Interviewer: The target is a bacterial macro domain-containing protein: MTHQIQAGEIFVFGSNTTGRHGKGAALTAKLHFGAKQGQGVGLEGQSYAIPTKNGRLQTFPLSKIEQYVNDFIQFANQHHELKFFVTAIGTGLAGYKHEQIAPMFANAPANCRLPPEWIEILKS

The starting antibody Fv, numbered sequentially along each chain, is: VH: QVQLVQSGAEVKKPGASVKVSCKAFGYTFIDHSIHWVRQAPGQGLEWVGWINPRLNFTRYAQKFQGRVTMTRDTSISTAYMELSRLRSDDTAVYYCARVEKRRKSLFLAYWGQGTMVTVSS VL: DIQMTQSPSSVSASVGDRVTIACQASQSVYTKLNWYQQRPGKAPQLLIYKASILHSGVPSRFSGSGSGTDFTLTINSLQPEDFATYYCQQSKTLSDTFGGGTKLEIK

Computed backbone of the complex, before any changes:
């Protein structure tokens, strides 16, 4: 039905590397999930930051986003006790299509709850 | 008309491997994922895995991880499932099926005829 | 993985009867639940997708309902050709799961 975070899940969001969480999902992460100003990568509170932009808010190439996504997937594999709610990082103002980002998550472990659109892309 | 045509029946000994093919007709092969589903005699359907032929992504049921490989040859619109280190309880009919998407739901509307794989000494 | 439990495992019924088959998911699959019919010796055929939508060509005596974890397939006015095994299948996650099946025998 909907892709909504559940209690206890880690909010996975697109960030900039300097941790300026001023808009969109990054602001939601700061206000509600414990993301910290100045911390642009990785786990903080009940949130996980995957950088999609540099500190000047310029969107990274897909290859650089994929490096950070791989770091997240490795982290998720090492922490099976945690449950991750993955937002559609890179597809908003960063400007990439779901078809470009979803493949990066094809090997995400079962504790990662992906956007329904990405599951459709990977499986259809 | 969409059609999936599978390779013929196989008889194998324990420890061998089998590779079943699934040739697609009537549509653009890379636009649809292919699932593999098996059914042992008198038993229910068991999902084995899927392949996305455009992106060459695969996902396997945990039970088969390490023994199954799904591949495709896009030049001849054919998907393959290879199962290794066969044992007698791998005896089953193996089906391929094409994914359809409608109303944000995925389902298996087109099925191959099935391939009987018998594993016996 | 999401486990799918069907009940009953088998049922005998007469032509004209109403038959109800249940499918329960171990966690919510929303409405991403499909039903298949398999006649003896044949490949499965899609009957219903998205919990309640009839696939093209499926007679209106078939209906599906439910969401979340509890789903029902109903056959009104059972016909001789409905002798088959019925499977539910969730498609919510990257790993699909079938129910164990319900064998419908017609008296």
């Amino acid at each position: 039905m909907t892709h909504q975070i559940q209690a206890g899940e880690i909010f996975v969001f697109g960030s900039n590397t300097t941790g300026r969480h001023g808009k969109g999902a990054a602001l939601t992460a700061k206000l509600h999930f414990g993301a910290k100003q100045g911390q642009g990568v990785g786990l903080e509170g009940q949130s996980y930051a995957i950088p999609t932009k540099n500190g000047r808010l310029q969107t990274f190439p897909l290859s650089k986003i994929e490096q950070y996504v791989n770091d997240f997937i490795q982290f998720a594999n090492q922490h099976h006790e945690l449950k991750f709610f993955v937002t559609a990082i890179g597809t908003g103002l960063a400007g990439y299509k779901h078809e470009q980002i979803a493949p990066m998550f094809a090997n995400a472990p079962a504790n990662c709850r992906l956007p329904p659109e990405w599951i459709e892309i990977l499986k259809s | 008309q969409v059609q999936l045509v599978q390779s013929g029946a196989e008889v194998k000994k324990p420890g061998a491997s089998v590779k079943v093919s699934c040739k697609a007709f009537g549509y653009t092969f890379i636009d649809h994922s292919i699932h593999w589903v098996r059914q042992a005699p008198g038993q229910g359907l068991e999902w084995v895995g899927w392949i996305n032929p455009r992106l060459n992504f695969t996902r396997y049921a945990q039970k088969f991880q390490g023994r199954v490989t799904m591949t495709r040859d896009t030049s001849i619109s054919t998907a393959y499932m290879e199962l290794s280190r066969l044992r007698s309880d791998d005896t089953a009919v193996y089906y391929c099926a094409r994914v359809e998407k409608r109303r944000k739901s995925l389902f298996l509307a087109y099925w191959g005829q099935g391939t009987m794989v018998t594993v016996s000494s | 993985d999401i486990q799918m439990t069907q009940s009953p495992s088998s049922v005998s019924a007469s032509v004209g009867d109403r038959v109800t088959i249940a499918c329960q998911a171990s966690q919510s699959v929303y409405t991403k639940l499909n039903w298949y019919q398999q006649r003896p010796g044949k490949a499965p055929q899609l009957l219903i997708y998205k919990a309640s939508i009839l696939h093209s060509g499926v007679p209106s005596r078939f209906s599906g309902s439910g969401s979340g974890t509890d789903f029902t397939l109903t056959i009104n006015s059972l016909q001789p050709e409905d002798f088959a095994t019925y499977y539910c299948q969730q498609s919510k996650t990257l790993s699909d799961t079938f129910g164990g099946g319900t064998k419908l025998e017609i008296k």

Designer: Every complex here is a computed model, and every binding outcome is a prediction drawn from it rather than a measurement.

Interviewer: In the first round, does VH R59→F improve complementarity with the target?

Designer: No, predicted binding worsens sharply. In CDR-H2, R59 hydrogen-bonds to the backbone of target loop residues A106 and A108. Phenylalanine has no side-chain donor to replace those bonds, which may be why the variant has no reliable placement on the target. The starting design remains our reference.

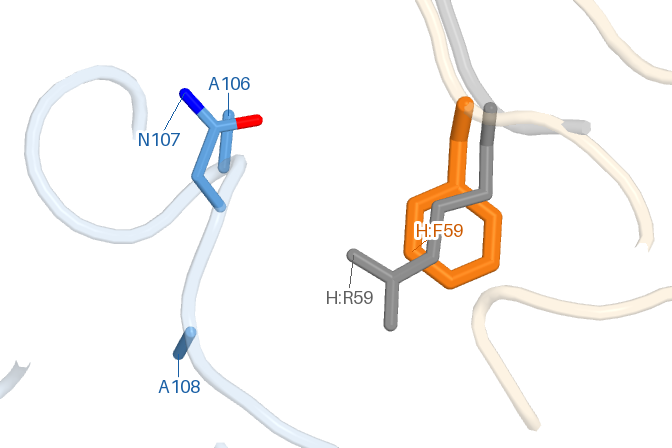
VH R59→F is shown near target A106, N107 and A108, with the old side chain gray, the new one orange and target residues blue. Throughout, dashed lines are the polar contacts of just the one model drawn; the description keeps to bonds found in a majority of the models.

Interviewer: Does VL S91→G favour or disfavour binding?

Designer: It does neither in the predictions. S91, in CDR-L3, only grazes target K123. Glycine bonds to that lysine through its backbone, and VH S33 gains a backbone-to-backbone hydrogen bond with target S124. The extra bonds bring no clear benefit, so the mutation is set aside.

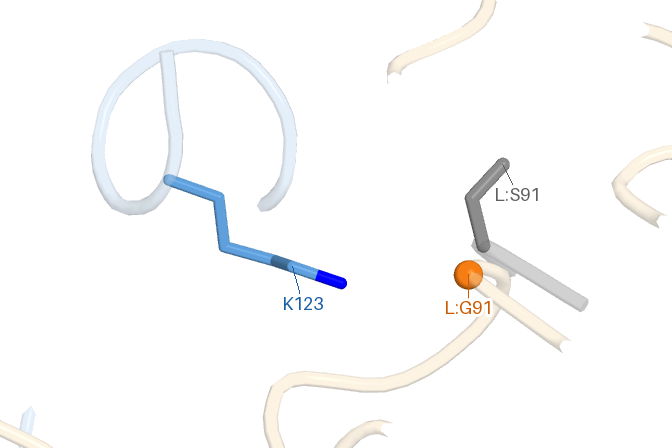
VL S91→G is shown beside target K123.

Interviewer: Should VH S33→Q be avoided?

Designer: Yes, computed binding drops steeply. S33, in CDR-H1, hydrogen-bonds to the backbone of K123 and S124, the target's last two residues. With glutamine, no convincing complex emerges. It can form hydrogen bonds too, but is probably too long for this spot. The reference stands.

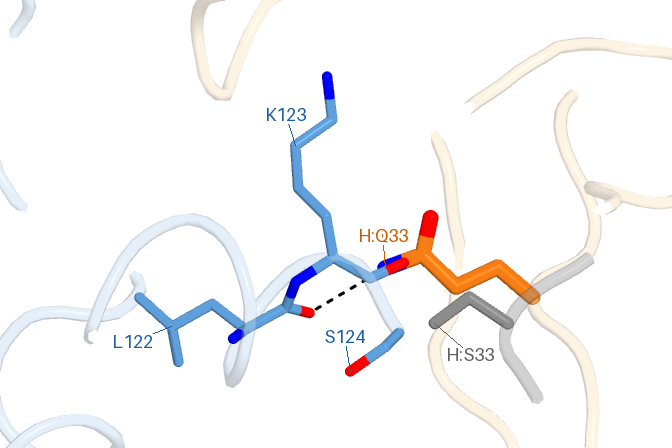
VH S33→Q is shown with target L122, K123 and S124.

Interviewer: After VL T93→S, does the antibody bind more or less avidly?

Designer: Apparently neither; modelled binding looks unchanged. This CDR-L3 residue bonds to target K123 through its own backbone either way, so threonine's methyl group seems dispensable. VL S91 also gains a backbone hydrogen bond to that lysine, but with no overall advantage, T93 stays.

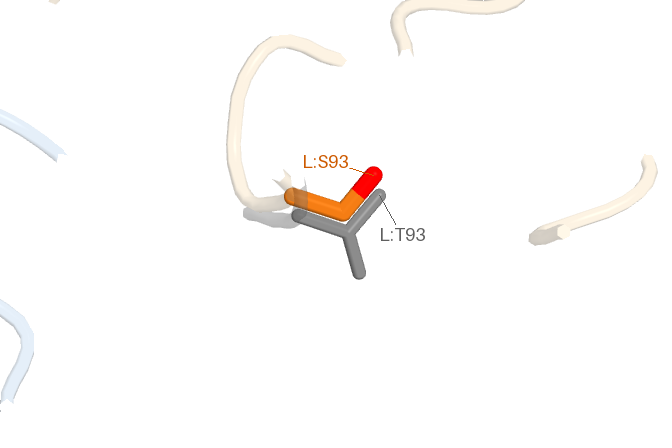
VL T93→S is shown with no target residue near enough to draw.

Interviewer: Does VH S33→V improve the fit at the interface?

Designer: Yes, predicted binding improves. Valine trades serine's hydrogen bonds for packing against the same target residues, K123 and S124. Given the glutamine result, I infer that a compact, nonpolar side chain suits this position. The bond from VL S91 to target K123 appears again, though it brought no clear gain last round. The V33 variant becomes the reference.

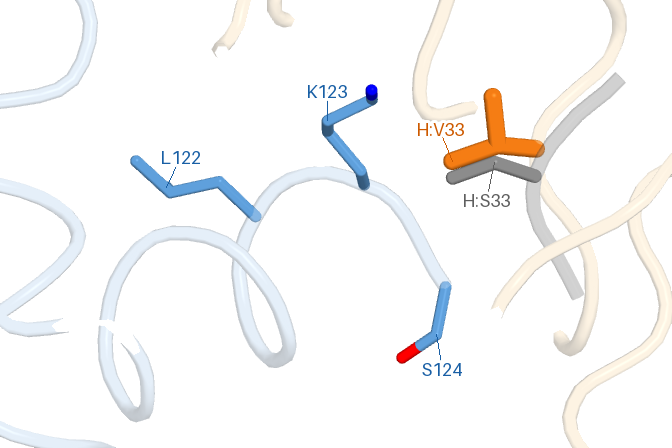
VH S33→V is shown with target L122, K123 and S124.

Interviewer: Comment on whether VL K32→M favours or disfavours binding.

Designer: It is predicted to do neither. K32, in CDR-L1, has no consistent contact with the target. Methionine just brushes target M1, and nearby VL Y30 gains packing against that residue relative to the reference. These additions seem to count for little, and K32 is retained.

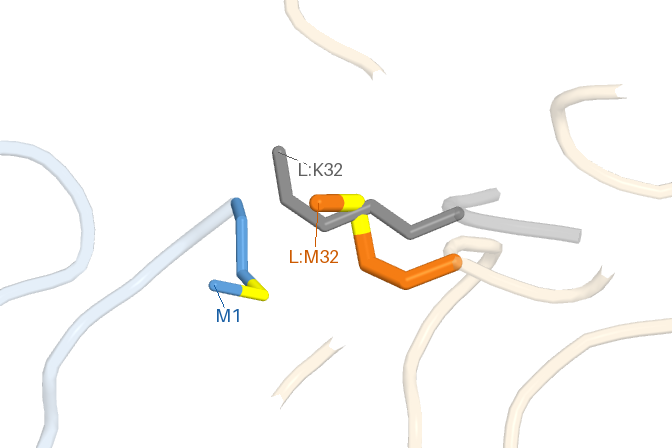
VL K32→M is shown near target M1.

Interviewer: Is VH W50→P a mutation to avoid?

Designer: Yes, expected binding falls a long way. W50, in CDR-H2, lies against target L122 and K123 at the end of a helix, whereas the proline variant cannot be placed with confidence. Proline removes a broad aromatic surface and may also distort the antibody's backbone; this round cannot separate those effects. W50 stays.

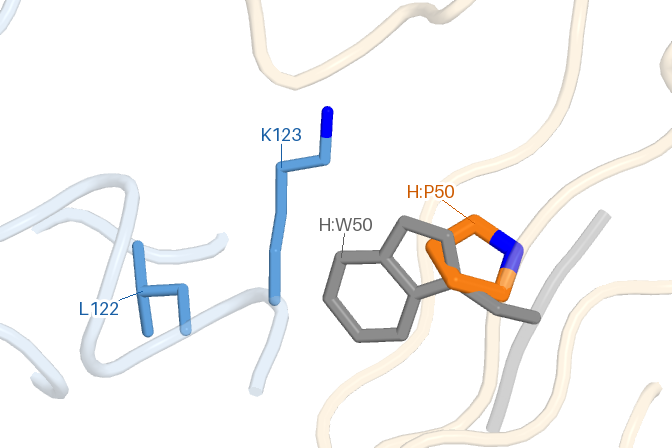
VH W50→P is shown beside target L122 and K123.

Interviewer: With VL L94→G, is the target bound more or less avidly?

Designer: Far less avidly, the prediction suggests. From CDR-L3, L94 nestles against target L114, I119, L122 and K123, a largely hydrophobic patch. Glycine has no side chain to cover it, and no dependable bound arrangement is found. The leucine looks like an anchor and is kept.

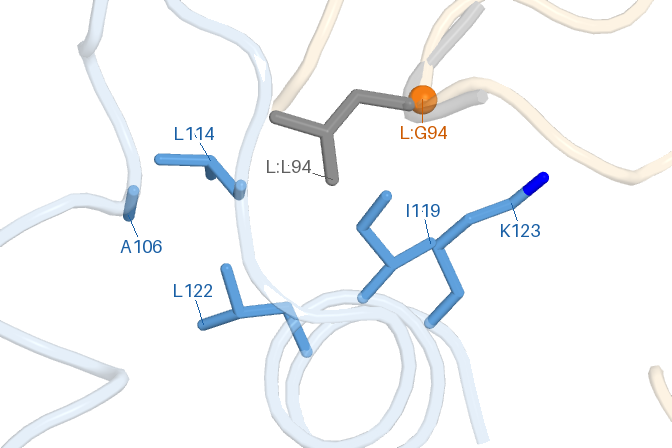
VL L94→G is laid onto the reference's pose, with target A106, L114, I119, L122 and K123.

Interviewer: Does VH L106→E make the surfaces more complementary?

Designer: No, computed binding is much worse. L106, in CDR-H3, rests against target K123 and S124. Glutamate might seem a natural partner for the lysine, but the variant's position on the target is uncertain. The cost of burying a charge, or repulsion from target E120, could be responsible. The reference is unchanged.

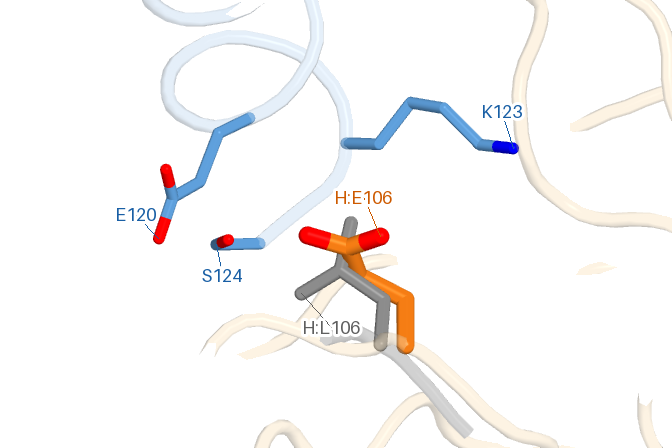
VH L106→E is shown with target E120, K123 and S124.

Interviewer: Is VH L55→V favourable or unfavourable for binding?

Designer: Strongly unfavourable, as modelled. L55, in CDR-H2, makes only glancing contact with target P103, and the shorter valine has no lasting contact at all. So small a difference doesn't explain so large a loss. Leucine stays.

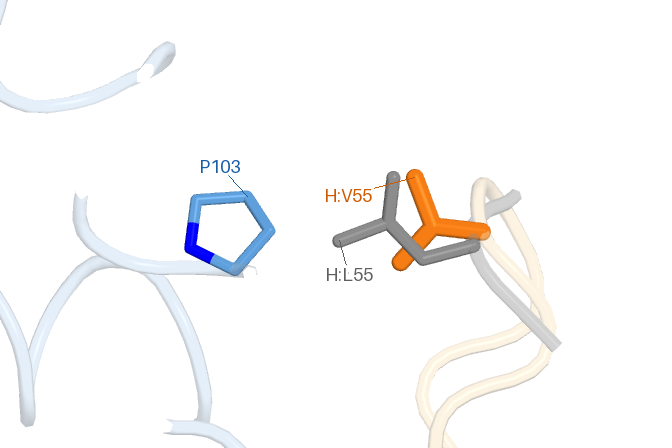
VH L55→V is shown near target P103.

Interviewer: Should we steer clear of VL L94→D?

Designer: Yes, predicted binding drops heavily. Of leucine's partners on the target, aspartate keeps only I119. Elsewhere, VH R59 loses its bonds to target A106 and A108, and VH K101 loses its packing against target S124. A charge on the hydrophobic patch seems to unsettle the wider interface, so the mutation is dropped.

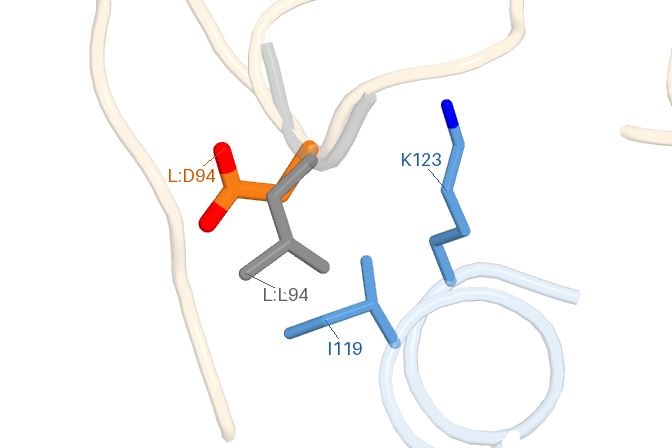
VL L94→D is shown with target I119 and K123, the old binder laid onto the new pose.

Interviewer: After VH V33→P, is binding more or less avid?

Designer: Apparently neither; the prediction is about level with the reference. Proline keeps valine's packing against target S124 but not K123. VH N52 gains a hydrogen bond to the backbone of target S124, while VH K101 stops packing against that residue. These changes may offset each other, and proline fits the idea of a compact, nonpolar residue here. V33 carries forward.

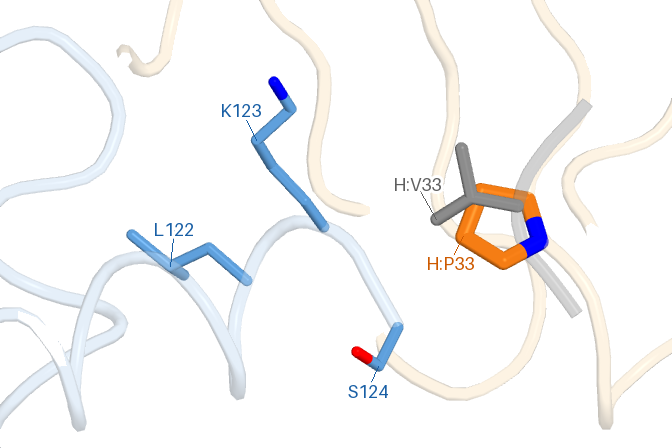
VH V33→P is shown with target L122, K123 and S124.

Interviewer: Does VL L94→V improve complementarity?

Designer: No, modelled binding worsens, though less than with glycine or aspartate. Valine still meets target I119 but gives up L114, L122 and K123. Together, these variants suggest that the position needs leucine's reach as well as its hydrophobicity. L94 remains.

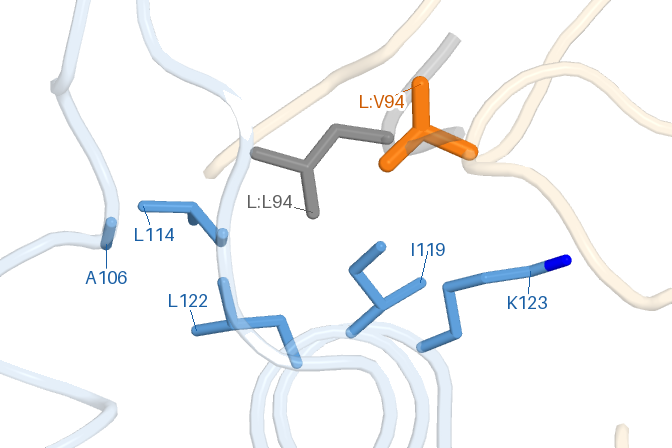
VL L94→V is shown with target A106, L114, I119, L122 and K123.

Interviewer: Would you say VH L106→H favours or disfavours binding?

Designer: It disfavours predicted binding, though less severely than glutamate. Where leucine packs against target K123 and S124, histidine lies against E120 and K123 and hydrogen-bonds to S124. VH K101 also loses its packing against target S124. Both polar replacements fall short, which suggests that nonpolar packing is worth more here than a new hydrogen bond. The reference keeps L106.

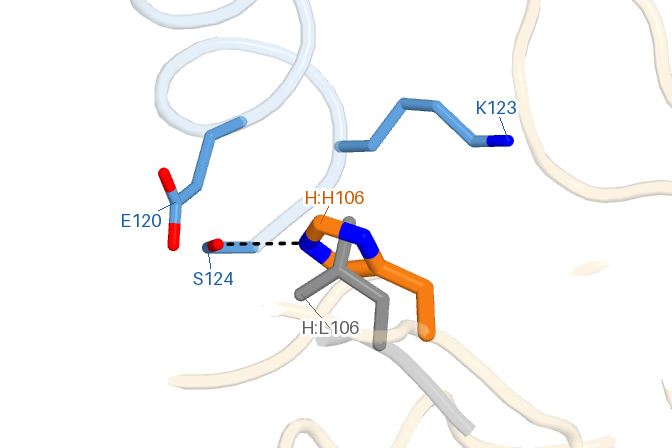
VH L106→H is shown with target E120, K123 and S124.

Interviewer: Should VH F57→V be avoided?

Designer: No, it greatly boosts predicted binding. At this CDR-H2 position, valine contacts target P103 and A106, just as phenylalanine does. Around it, VH N52 gains a hydrogen bond to the backbone of target I121, and VH L55 now packs against target P103, although VL L94 loses its packing with target K123. The smaller side chain plausibly lets the loop settle more snugly. This variant becomes the reference.

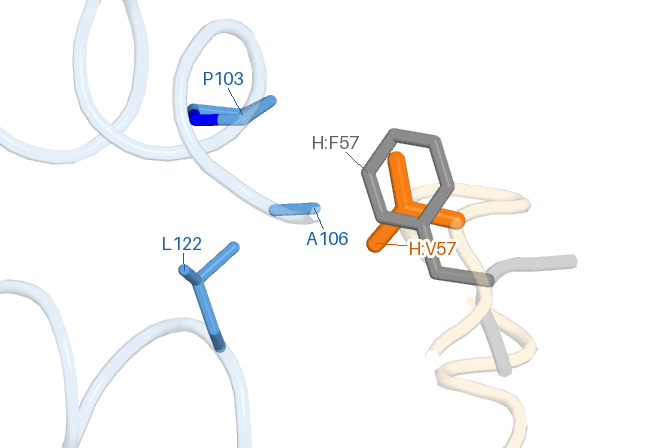
VH F57→V is shown with target P103, A106 and L122.

Interviewer: Which design ranks highest overall?

Designer: The one carrying VH S33→V/F57→V. Its predicted binding is far better than the starting design's, and its interface is modelled with confidence. Its sequence is: VH: QVQLVQSGAEVKKPGASVKVSCKAFGYTFIDHVIHWVRQAPGQGLEWVGWINPRLNVTRYAQKFQGRVTMTRDTSISTAYMELSRLRSDDTAVYYCARVEKRRKSLFLAYWGQGTMVTVSS VL: DIQMTQSPSSVSASVGDRVTIACQASQSVYTKLNWYQQRPGKAPQLLIYKASILHSGVPSRFSGSGSGTDFTLTINSLQPEDFATYYCQQSKTLSDTFGGGTKLEIK

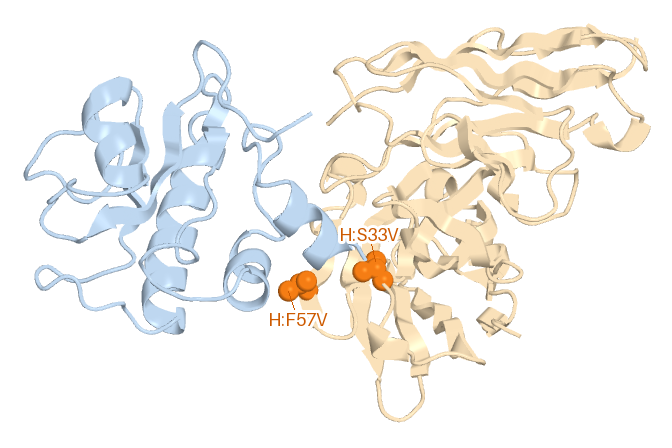
The whole final complex is shown with the target pale blue, the binder pale orange and the VH S33→V/F57→V side chains as orange spheres.

Interviewer: What does this target want from a binder?

Designer: The predictions favour nonpolar packing around its C-terminal helix, supported by hydrogen bonds to its backbone. Leucine at VL 94 covers target L114, I119 and L122, the aromatic VH W50 lies against target L122 and K123, and leucine at VH 106 meets target K123 and S124. Compact side chains do best at VH 33, where valine and proline are comparable, and at VH 57, where valine beats phenylalanine. At VH 55, beside target P103, leucine is preferred to valine.

Among the polar contacts, VH R59 bonds to the target backbone at A106 and A108, and VH N52 at I121 and L122. Salt bridges join VH K101 to target E120 and VL D96 to target K123. Of these antibody residues, only R59 is varied, so the others' importance is untested. VL 91 and 93 bond through their backbones and tolerate the smaller residues tried.

The predictions argue against shortening VL L94 or VH L55, putting an acidic residue at VL 94 or a polar one at VH 106, placing glutamine at VH 33 or proline at VH 50, and trading the hydrogen-bond donors of VH R59 for an aromatic ring. They favour side chains sized to each site, and an added hydrogen bond alone is no assurance of better computed binding.